The target was a secreted protein from Kutzneria, or possibly one domain of it: MNAPDTREPAVIVLLPVPDERLPSGPIWTFLDGHSDGVTVVSRPADRQVVLDARALATEGTQAVLRFTPRTTRAVAAALLAAADHIEQQETR

The starting binder was a nanobody of 119 residues: QVQLQESGGGLVQSGGSLRLSCAASRNNVRFYIMGWYRQAPGNQRELVASIIGGSRLNYVDSVKGRFTISRDIAENTVYLQMNSLNPEDTAVYYCKGRAYLDDEFEDYWGKGTQVTVSS

The two are predicted to dock like this:
């Protein structure tokens, strides 16, 4: 059994200011080195977080996902853990 | 229904400057990203610069330091200031906007404006 016995420290991240405040709610966009993008929209009226994954520079597949606030928090934690795991490999 | 319209293209000598503008036909569509793309003959359309919201800028390496993207959110307009132009900048320049309306993500393209840089 390879249970992770990591005692990873708590990760502190500053919450980003929205890029825009749309009638539906605030919106954030993040780009990576190939202009791949993730856009996050908060929709309080529907109690949903909407996530659009789509490249900015190239036409391609679009994925639009809708999460509850609870699932959103779990996904965010997993993203942080995945990033931390990679960085720990780099410091070996 | 919203249309993007570029202006400010033309012929300019190497080393010169041009300022492109792209205005939306209506103010009832807000774009959370706007950008400029270009396409030279025989090439694919490529991103040149983008602006997220009002202030988060991205440029391709070939234009950094020479081009500046900016935006007037109230006028629903995006600009591209192009300085120190060289013949390799010759292309049709397109404006693009991304909007989120009625739970839909939509892209809007302008028709393009020709920029020609002579040696």
């Amino acid at each position: 059994m390879n249970a992770p016995d990591t005692r990873e420290p708590a990760v502190i991240v500053l919450l980003p200011v929205p890029d825009e405040r749309l009638p539906s709610g605030p919106i954030w966009t993040f780009l990576d080195g190939h202009s791949d993008g993730v856009t996050v929209v908060s929709r309080p009226a529907d109690r949903q977080v909407v996530l659009d994954a789509r490249a900015l520079a190239t036409e391609g597949t679009q994925a639009v996902l809708r999460f509850t606030p609870r699932t959103t928090r779990a996904v965010a934690a997993a993203l942080l853990a995945a990033a931390d795991h990679i960085e720990q490999q780099e410091t070996r | 229904q919203v249309q993007l319209q570029e202006s400010g293209g033309g012929l300019v000598q190497s080393g010169g400057s041009l300022r492109l503008s792209c205005a939306a036909s209506r103010n009832n569509v807000r774009f959370y990203i706007m950008g400029w793309y270009r396409q030279a003959p025989g090439n694919q359309r490529e991103l040149v610069a983008s602006i997220i919201g009002g202030s988060r800028l991205n440029y391709v390496d070939s234009v950094k330091g020479r081009f500046t993207i900016s935006r007037d959110i109230a006028e629903n307009t995006v600009y591209l200031q192009m300085n120190s132009l060289n013949p390799e900048d010759t292309a049709v320049y397109y404006c693009k906007g991304r909007a989120y309306l009625d739970d839909e993500f939509e892209d809007y393209w302008g028709k393009g404006t020709q920029v020609t840089v002579s040696s």

The site lay mostly on the target's strands. It combined hydrophobic residues, including Ile27, Leu31, Val41, Val50 and Val64, with acidic Asp19 and Glu20, basic Arg43, Arg54 and Arg66, and a loop from Leu56 to Glu59. The nanobody met it with all three binding loops (CDR1, CDR2 and CDR3) and part of its framework. Numbering is sequential along each chain and follows no antibody scheme.

All structures and binding effects described here were predicted by computation, not measured at the bench. Each design was made from the best one so far, called the reference, and compared with it.

The first swap was F105I. In CDR3, Phe105 lay against the target's Thr39, Val41, Val50, Asp52 and Val64. Predicted affinity fell sharply, and the starting nanobody remained the reference. The variant could not be placed reliably on the target. Isoleucine is hydrophobic too, but its shorter, branched shape probably could not cover the same surface as the ring.

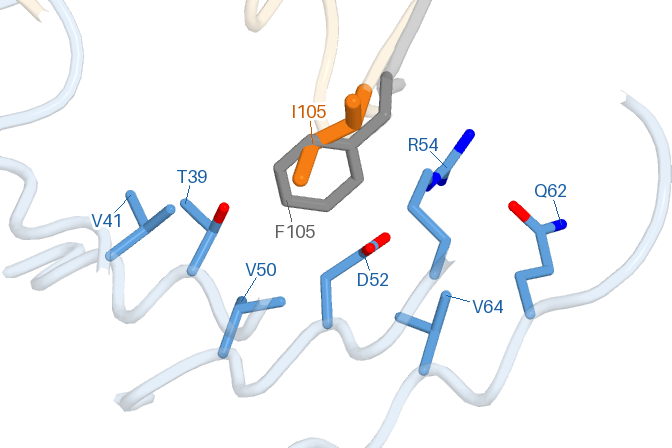
F105I near target Thr39, Val41, Val50 and Val64, with the old side chain gray, the new one orange and target residues blue. Dashes in these pictures mark polar contacts in a single prediction; a bond that most other predictions lack is treated as absent in the text.

F31L changed a CDR1 phenylalanine that only grazed target Glu20. The swap was predicted to be harmless, but brought no gain and was not kept. Leucine made the same glancing contact, suggesting that this ring contributed little to the interface.

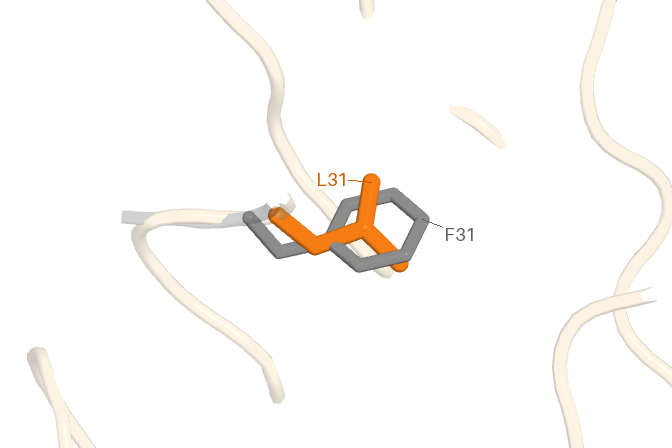
F31L, with no target residue near enough to be drawn.

D103N removed the charge from a CDR3 aspartate that rested on target Arg43 and formed a salt bridge with target Arg66. Predicted affinity held steady, and the reference stood. Asn103 stayed against Arg43 and hydrogen-bonded to Arg66 through both side chain and backbone, which may have made up for the lost ion pair.

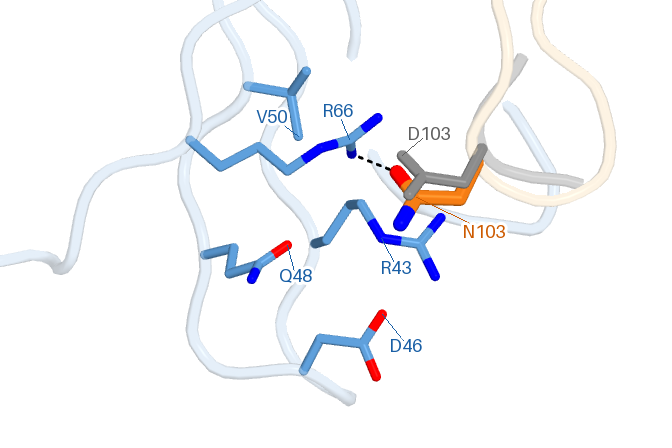
D103N beside target Arg43, Asp46 and Arg66.

In CDR1, Y32K replaced a tyrosine that packed against the target's Ile27 and Thr39. This design was expected to be a much weaker binder and was discarded. No trustworthy model of the complex emerged. A flexible, charged lysine was presumably a poor substitute for a broad ring on this largely nonpolar surface.

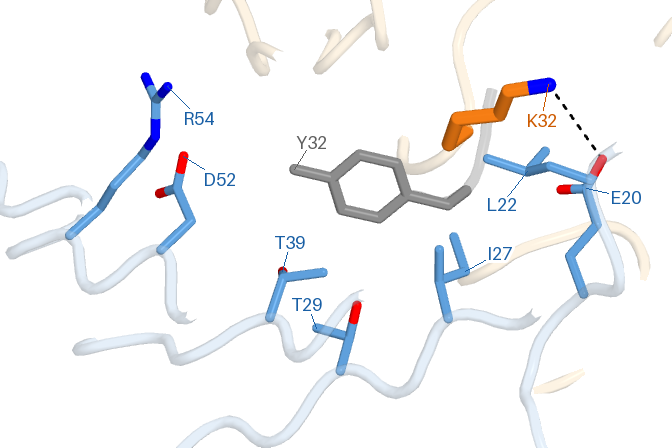
Y32K with target Ile27, Thr39 and Arg54.

G53S added a side chain in CDR2, where glycine had scarcely reached the target's Asp19 and Glu20. The swap was predicted to strengthen binding, and this design became the reference. Ser53 nestled against both residues, hydrogen-bonding to the backbone of Asp19 and to Glu20, while binder Arg30 also gained contact with Glu20. A small side chain seems to have filled space that glycine left empty.

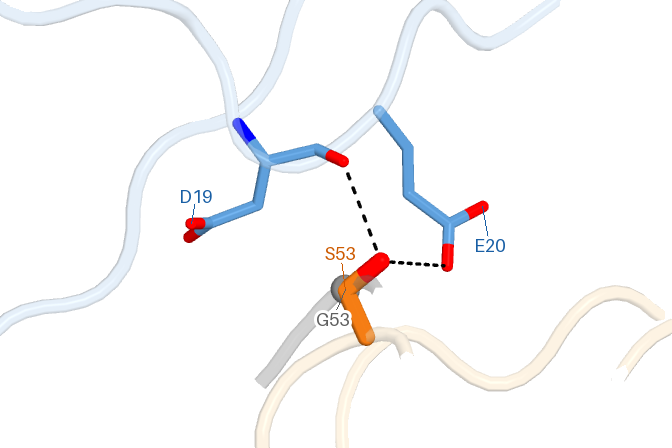
G53S next to target Asp19 and Glu20.

R98M altered a CDR3 arginine that touched target Arg54 and Leu56 and hydrogen-bonded to the backbone of target Ala55. Predicted affinity rose, so Met98 joined Ser53 in the reference. Methionine gave up the hydrogen bond but kept the packing, and binder Tyr32 gained a hydrogen bond to Arg54. The likely benefit was removing a positive charge pressed against Arg54, although binder Lys96 now lay near that arginine.

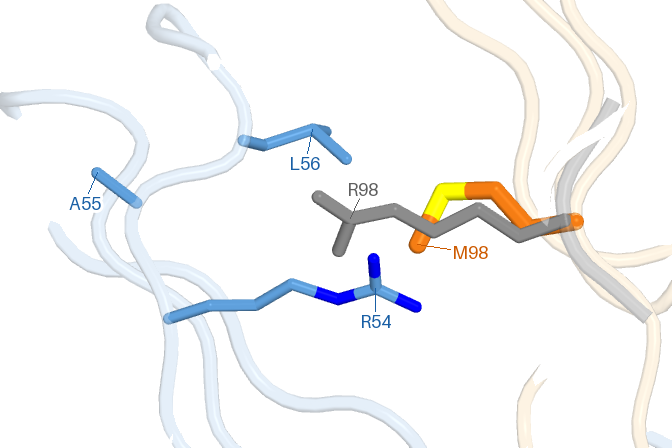
R98M with target Arg54, Ala55 and Leu56.

S55R lengthened a CDR2 residue that had no consistent contact with the target. By the score, the design was level with the reference, and it was set aside. Arginine found no lasting partner either, so its charge apparently went unused.

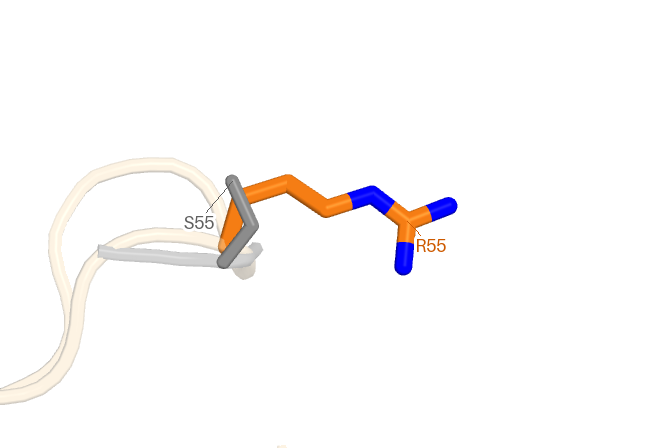
S55R, with no target residue within drawing distance.

The next design combined Y32M, I33F, R56K and F105I. On the target, Tyr32 had touched Ile27, Thr39 and Arg54; Ile33 had met Thr29; Arg56 had bonded to Asp19 and the Thr29 backbone; and Phe105 had covered the valine patch of Val41, Val50 and Val64. The combination was far inferior by the score and was dropped. Met32 retained only Ile27, Phe33 shifted to target Leu56, Lys56 preserved the arginine's bonds, and Ile105 lost the valines. F105I had been damaging alone and could account for the result, though the other swaps may have contributed.

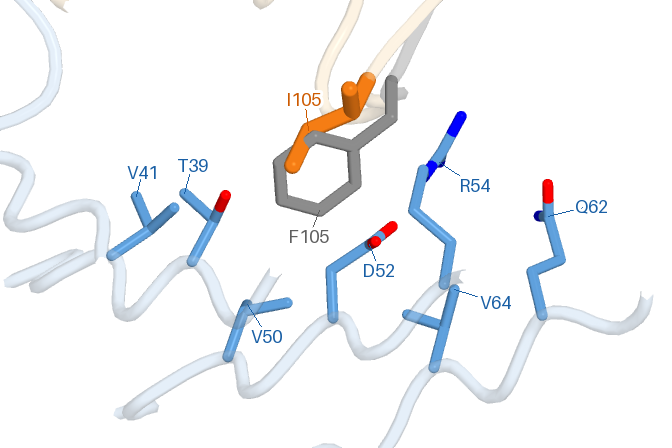
F105I, one swap of the combination, with target Thr39, Val41, Asp52 and Arg54.

S50N, Y100K, D103E and F105L were also made together. Binder Ser50 had brushed target Leu31 and Leu56, while Tyr100 had lain on target Leu22, Val41 and Arg43. Asp103 had engaged target Arg43 and Arg66, and Phe105 the valine patch. Predicted affinity fell steeply, and none of the swaps was retained. Asn50 made little contact and Glu103 still paired with Arg43. Lys100 lost Arg43 but hydrogen-bonded to target Ser24, and Leu105 reached only target Thr39 and Asp52. Losing both aromatic rings was a plausible cause, but their effects could not be separated.

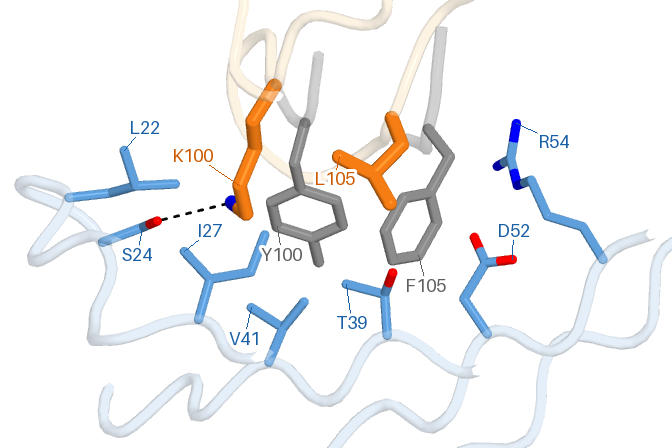
F105L and Y100K among target Leu22, Ser24, Thr39, Val41 and Asp52.

Another design carried R30H, Y32I, R56Q and F105H. Binder Arg30 and Arg56 had formed salt bridges with target Glu20 and Asp19, respectively, while the rings of Tyr32 and Phe105 had flanked target Thr39. Together the swaps were predicted to weaken binding greatly, leaving the reference in place. Without a dependable bound structure, no new contacts could be read, though both aromatic positions had already proved sensitive alone.

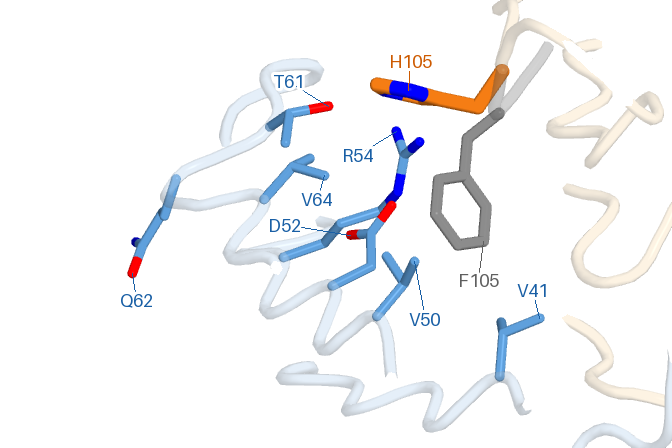
The F105H swap of this design near target Val41, Val50, Arg54 and Val64.

R56K was then made by itself, at the CDR2 arginine that paired with target Asp19 and hydrogen-bonded to the backbone of target Thr29. Predicted affinity was essentially unchanged, and the reference kept its arginine. Lysine reproduced both interactions, suggesting that either long, positive side chain could serve.

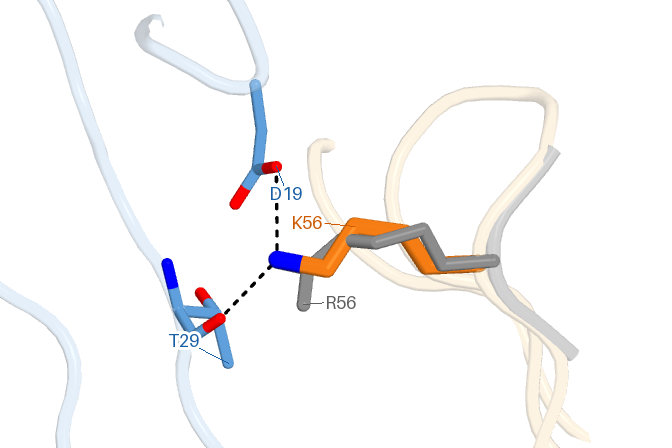
R56K with target Asp19 and Thr29.

D103N was repeated in the current reference, where the aspartate formed a salt bridge with target Arg43, sat near target Asp46 and bonded through its backbone to target Arg66. The swap was again predicted to be harmless and was not adopted. Asparagine hydrogen-bonded to both arginines. Relief of repulsion from Asp46 may have helped offset the lost salt bridge.

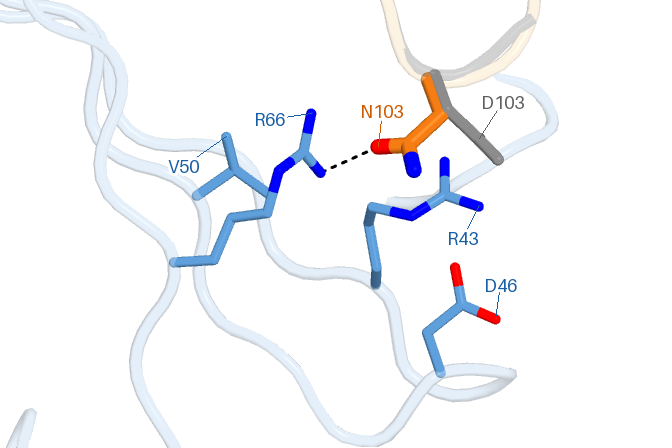
D103N among target Arg43, Asp46, Val50 and Arg66.

S53R, R56K, N58V and F105I came as a set. In CDR2, Ser53 had contacted target Asp19 and Glu20, Arg56 target Asp19 and Thr29, and Asn58 target Leu31; in CDR3, Phe105 had occupied the valine patch. The result was expected to be a far weaker binder and was rejected. Its position on the target was too uncertain to interpret. F105I offered a sufficient explanation, so little could be learned about Arg53 or Val58.

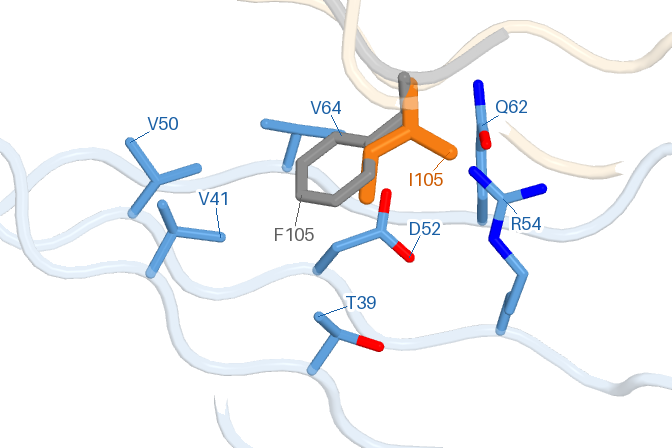
F105I from this set, facing target Thr39, Val41, Val50 and Val64.

A further design brought together R30H, N58H, A99S and D103N. Arg30 had paired with target Glu20, Asn58 had leaned on target Leu31, Ala99 had no stable partner, and Asp103 had engaged target Arg43 and Arg66. Predicted affinity hardly moved, and the reference stayed. His30 packed against Glu20 and hydrogen-bonded to it, His58 added a hydrogen bond to target Ser35, Ser99 remained unengaged, and Asn103 still touched both arginines. The swaps appeared to trade polar contacts for others of similar worth.

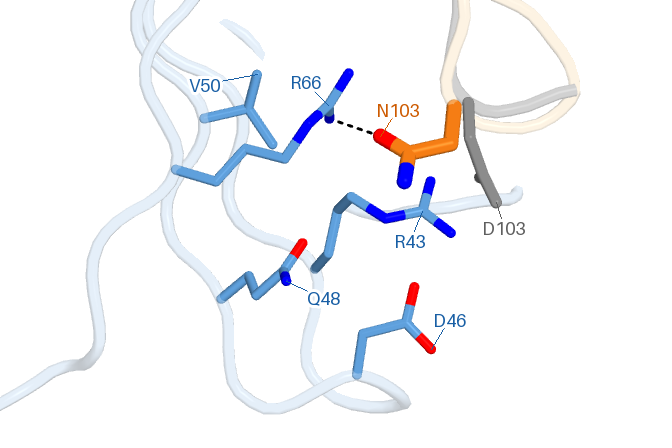
The D103N swap of this design beside target Arg43, Asp46 and Arg66.

F105H alone put a different ring in place of the phenylalanine on the target's valine patch. It was predicted to be very harmful and was not carried forward. His105 left the valines, instead lying against target Arg54 and hydrogen-bonding to it, while binder Tyr32 lost its own bond to that residue. Taken with the isoleucine result, this suggested that the patch needed a side chain both broad and nonpolar.

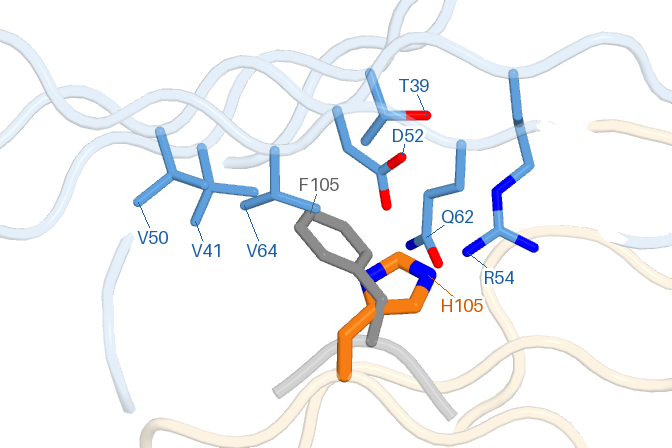
F105H with target Val41, Val50, Asp52, Arg54 and Val64.

S50K introduced a long side chain where the CDR2 serine only skimmed target Leu31 and Leu56. The design was neither superior nor inferior by the score, so serine stayed. Lys50 packed against both leucines and hydrogen-bonded to the backbone of target Ser35. These added contacts did not explain the flat result; perhaps the cost of partly burying a charge cancelled them.

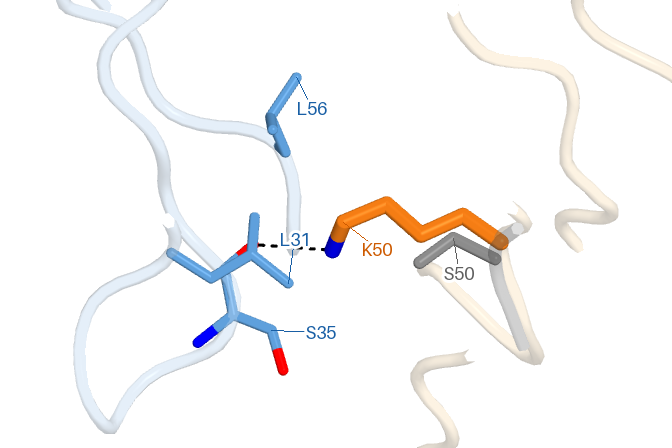
S50K near target Leu31, Ser35 and Leu56.

D107E extended by one methylene group the CDR3 aspartate that formed a salt bridge with target Arg54. The swap was predicted to weaken binding and was discarded. Glutamate kept the bridge, but binder Tyr32 lost its hydrogen bond to Arg54, and binder Ser53 its packing against target Glu20. The extra length may have disturbed the arrangement around Arg54 even though the charge was conserved.

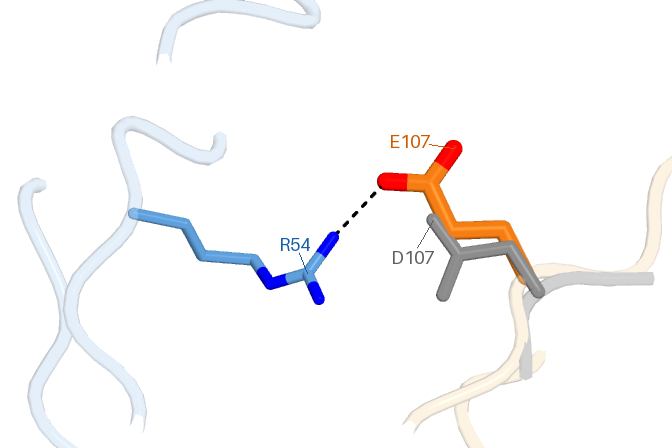
D107E opposite target Arg54.

R30H, I33M, S53A and R56K changed CDR1 and CDR2 together. Arg30 had paired with target Glu20, Ile33 had touched target Thr29, Ser53 had hydrogen-bonded to target Asp19 and Glu20, and Arg56 had bonded to Asp19 and Thr29. This design was expected to be a stronger binder and became the reference. His30 hydrogen-bonded to Glu20, and Met33 reached target Leu31 and Leu56. Ala53 lost the serine's hydrogen bonds but stayed against Glu20, while Lys56 kept the arginine's bonds and added packing against Asp19. Better hydrophobic contact by methionine was one possible reason, but no swap could be credited individually.

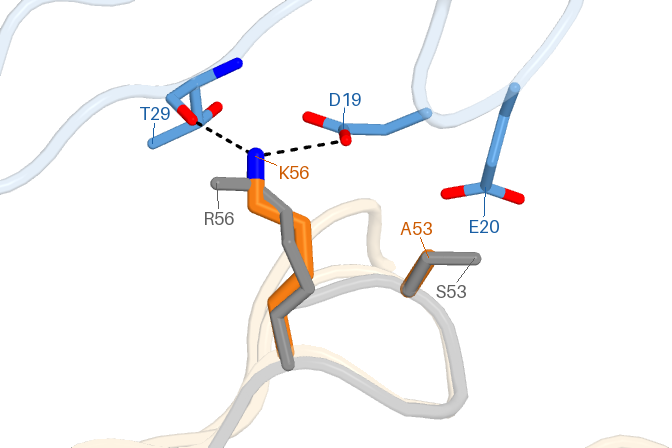
S53A and R56K with target Asp19, Glu20 and Thr29.

Y32L placed an aliphatic side chain where the binder's tyrosine lay on target Ile27 and Thr39 and hydrogen-bonded to target Arg54. Predicted affinity fell a long way, and the tyrosine was retained. Leu32 touched target Glu20 and Ile27 but neither Thr39 nor Arg54, and binder Met33, Ile52 and Ala53 each lost some packing. Since lysine had also fared badly, the position probably depended on tyrosine's shape and reach.

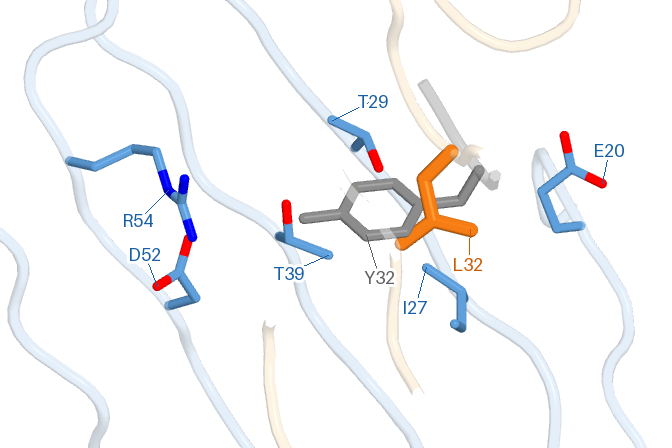
Y32L among target Glu20, Ile27, Thr39 and Arg54.

The best design overall carried R30H, I33M, G53A, R56K and R98M. Its interface was modelled with confidence, and it was predicted to bind far more strongly than the starting nanobody.

Its sequence was: QVQLQESGGGLVQSGGSLRLSCAASRNNVHFYMMGWYRQAPGNQRELVASIIAGSKLNYVDSVKGRFTISRDIAENTVYLQMNSLNPEDTAVYYCKGMAYLDDEFEDYWGKGTQVTVSS

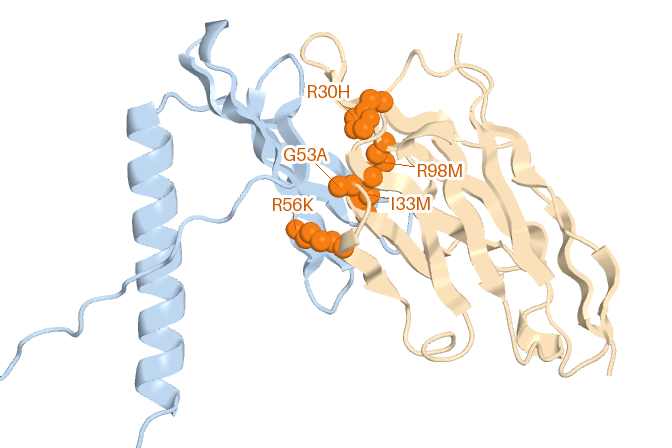
The whole final complex, with the target pale blue, the binder pale orange and side chains that differ from the start as orange spheres.

For this target, the predictions favored a binder anchored by two aromatic residues: Phe105 on the target's valine patch, and Tyr32 across target Ile27, Thr39 and Arg54. Around that arginine, they preferred uncharged methionine to arginine at binder position 98, and the shorter acid, aspartate, at 107. Target Asp19 and Glu20 were best met by a small side chain at binder position 53, serine or alanine, with lysine or arginine at 56. The binder's Met33 and Tyr100 supplied further packing, although neither was tested alone, while its positions 31, 50, 55 and 103 tolerated the single swaps tried without benefit. The changes to avoid were replacing either aromatic anchor, even with another hydrophobic residue, restoring the positive charge at 98, and lengthening the acid at 107.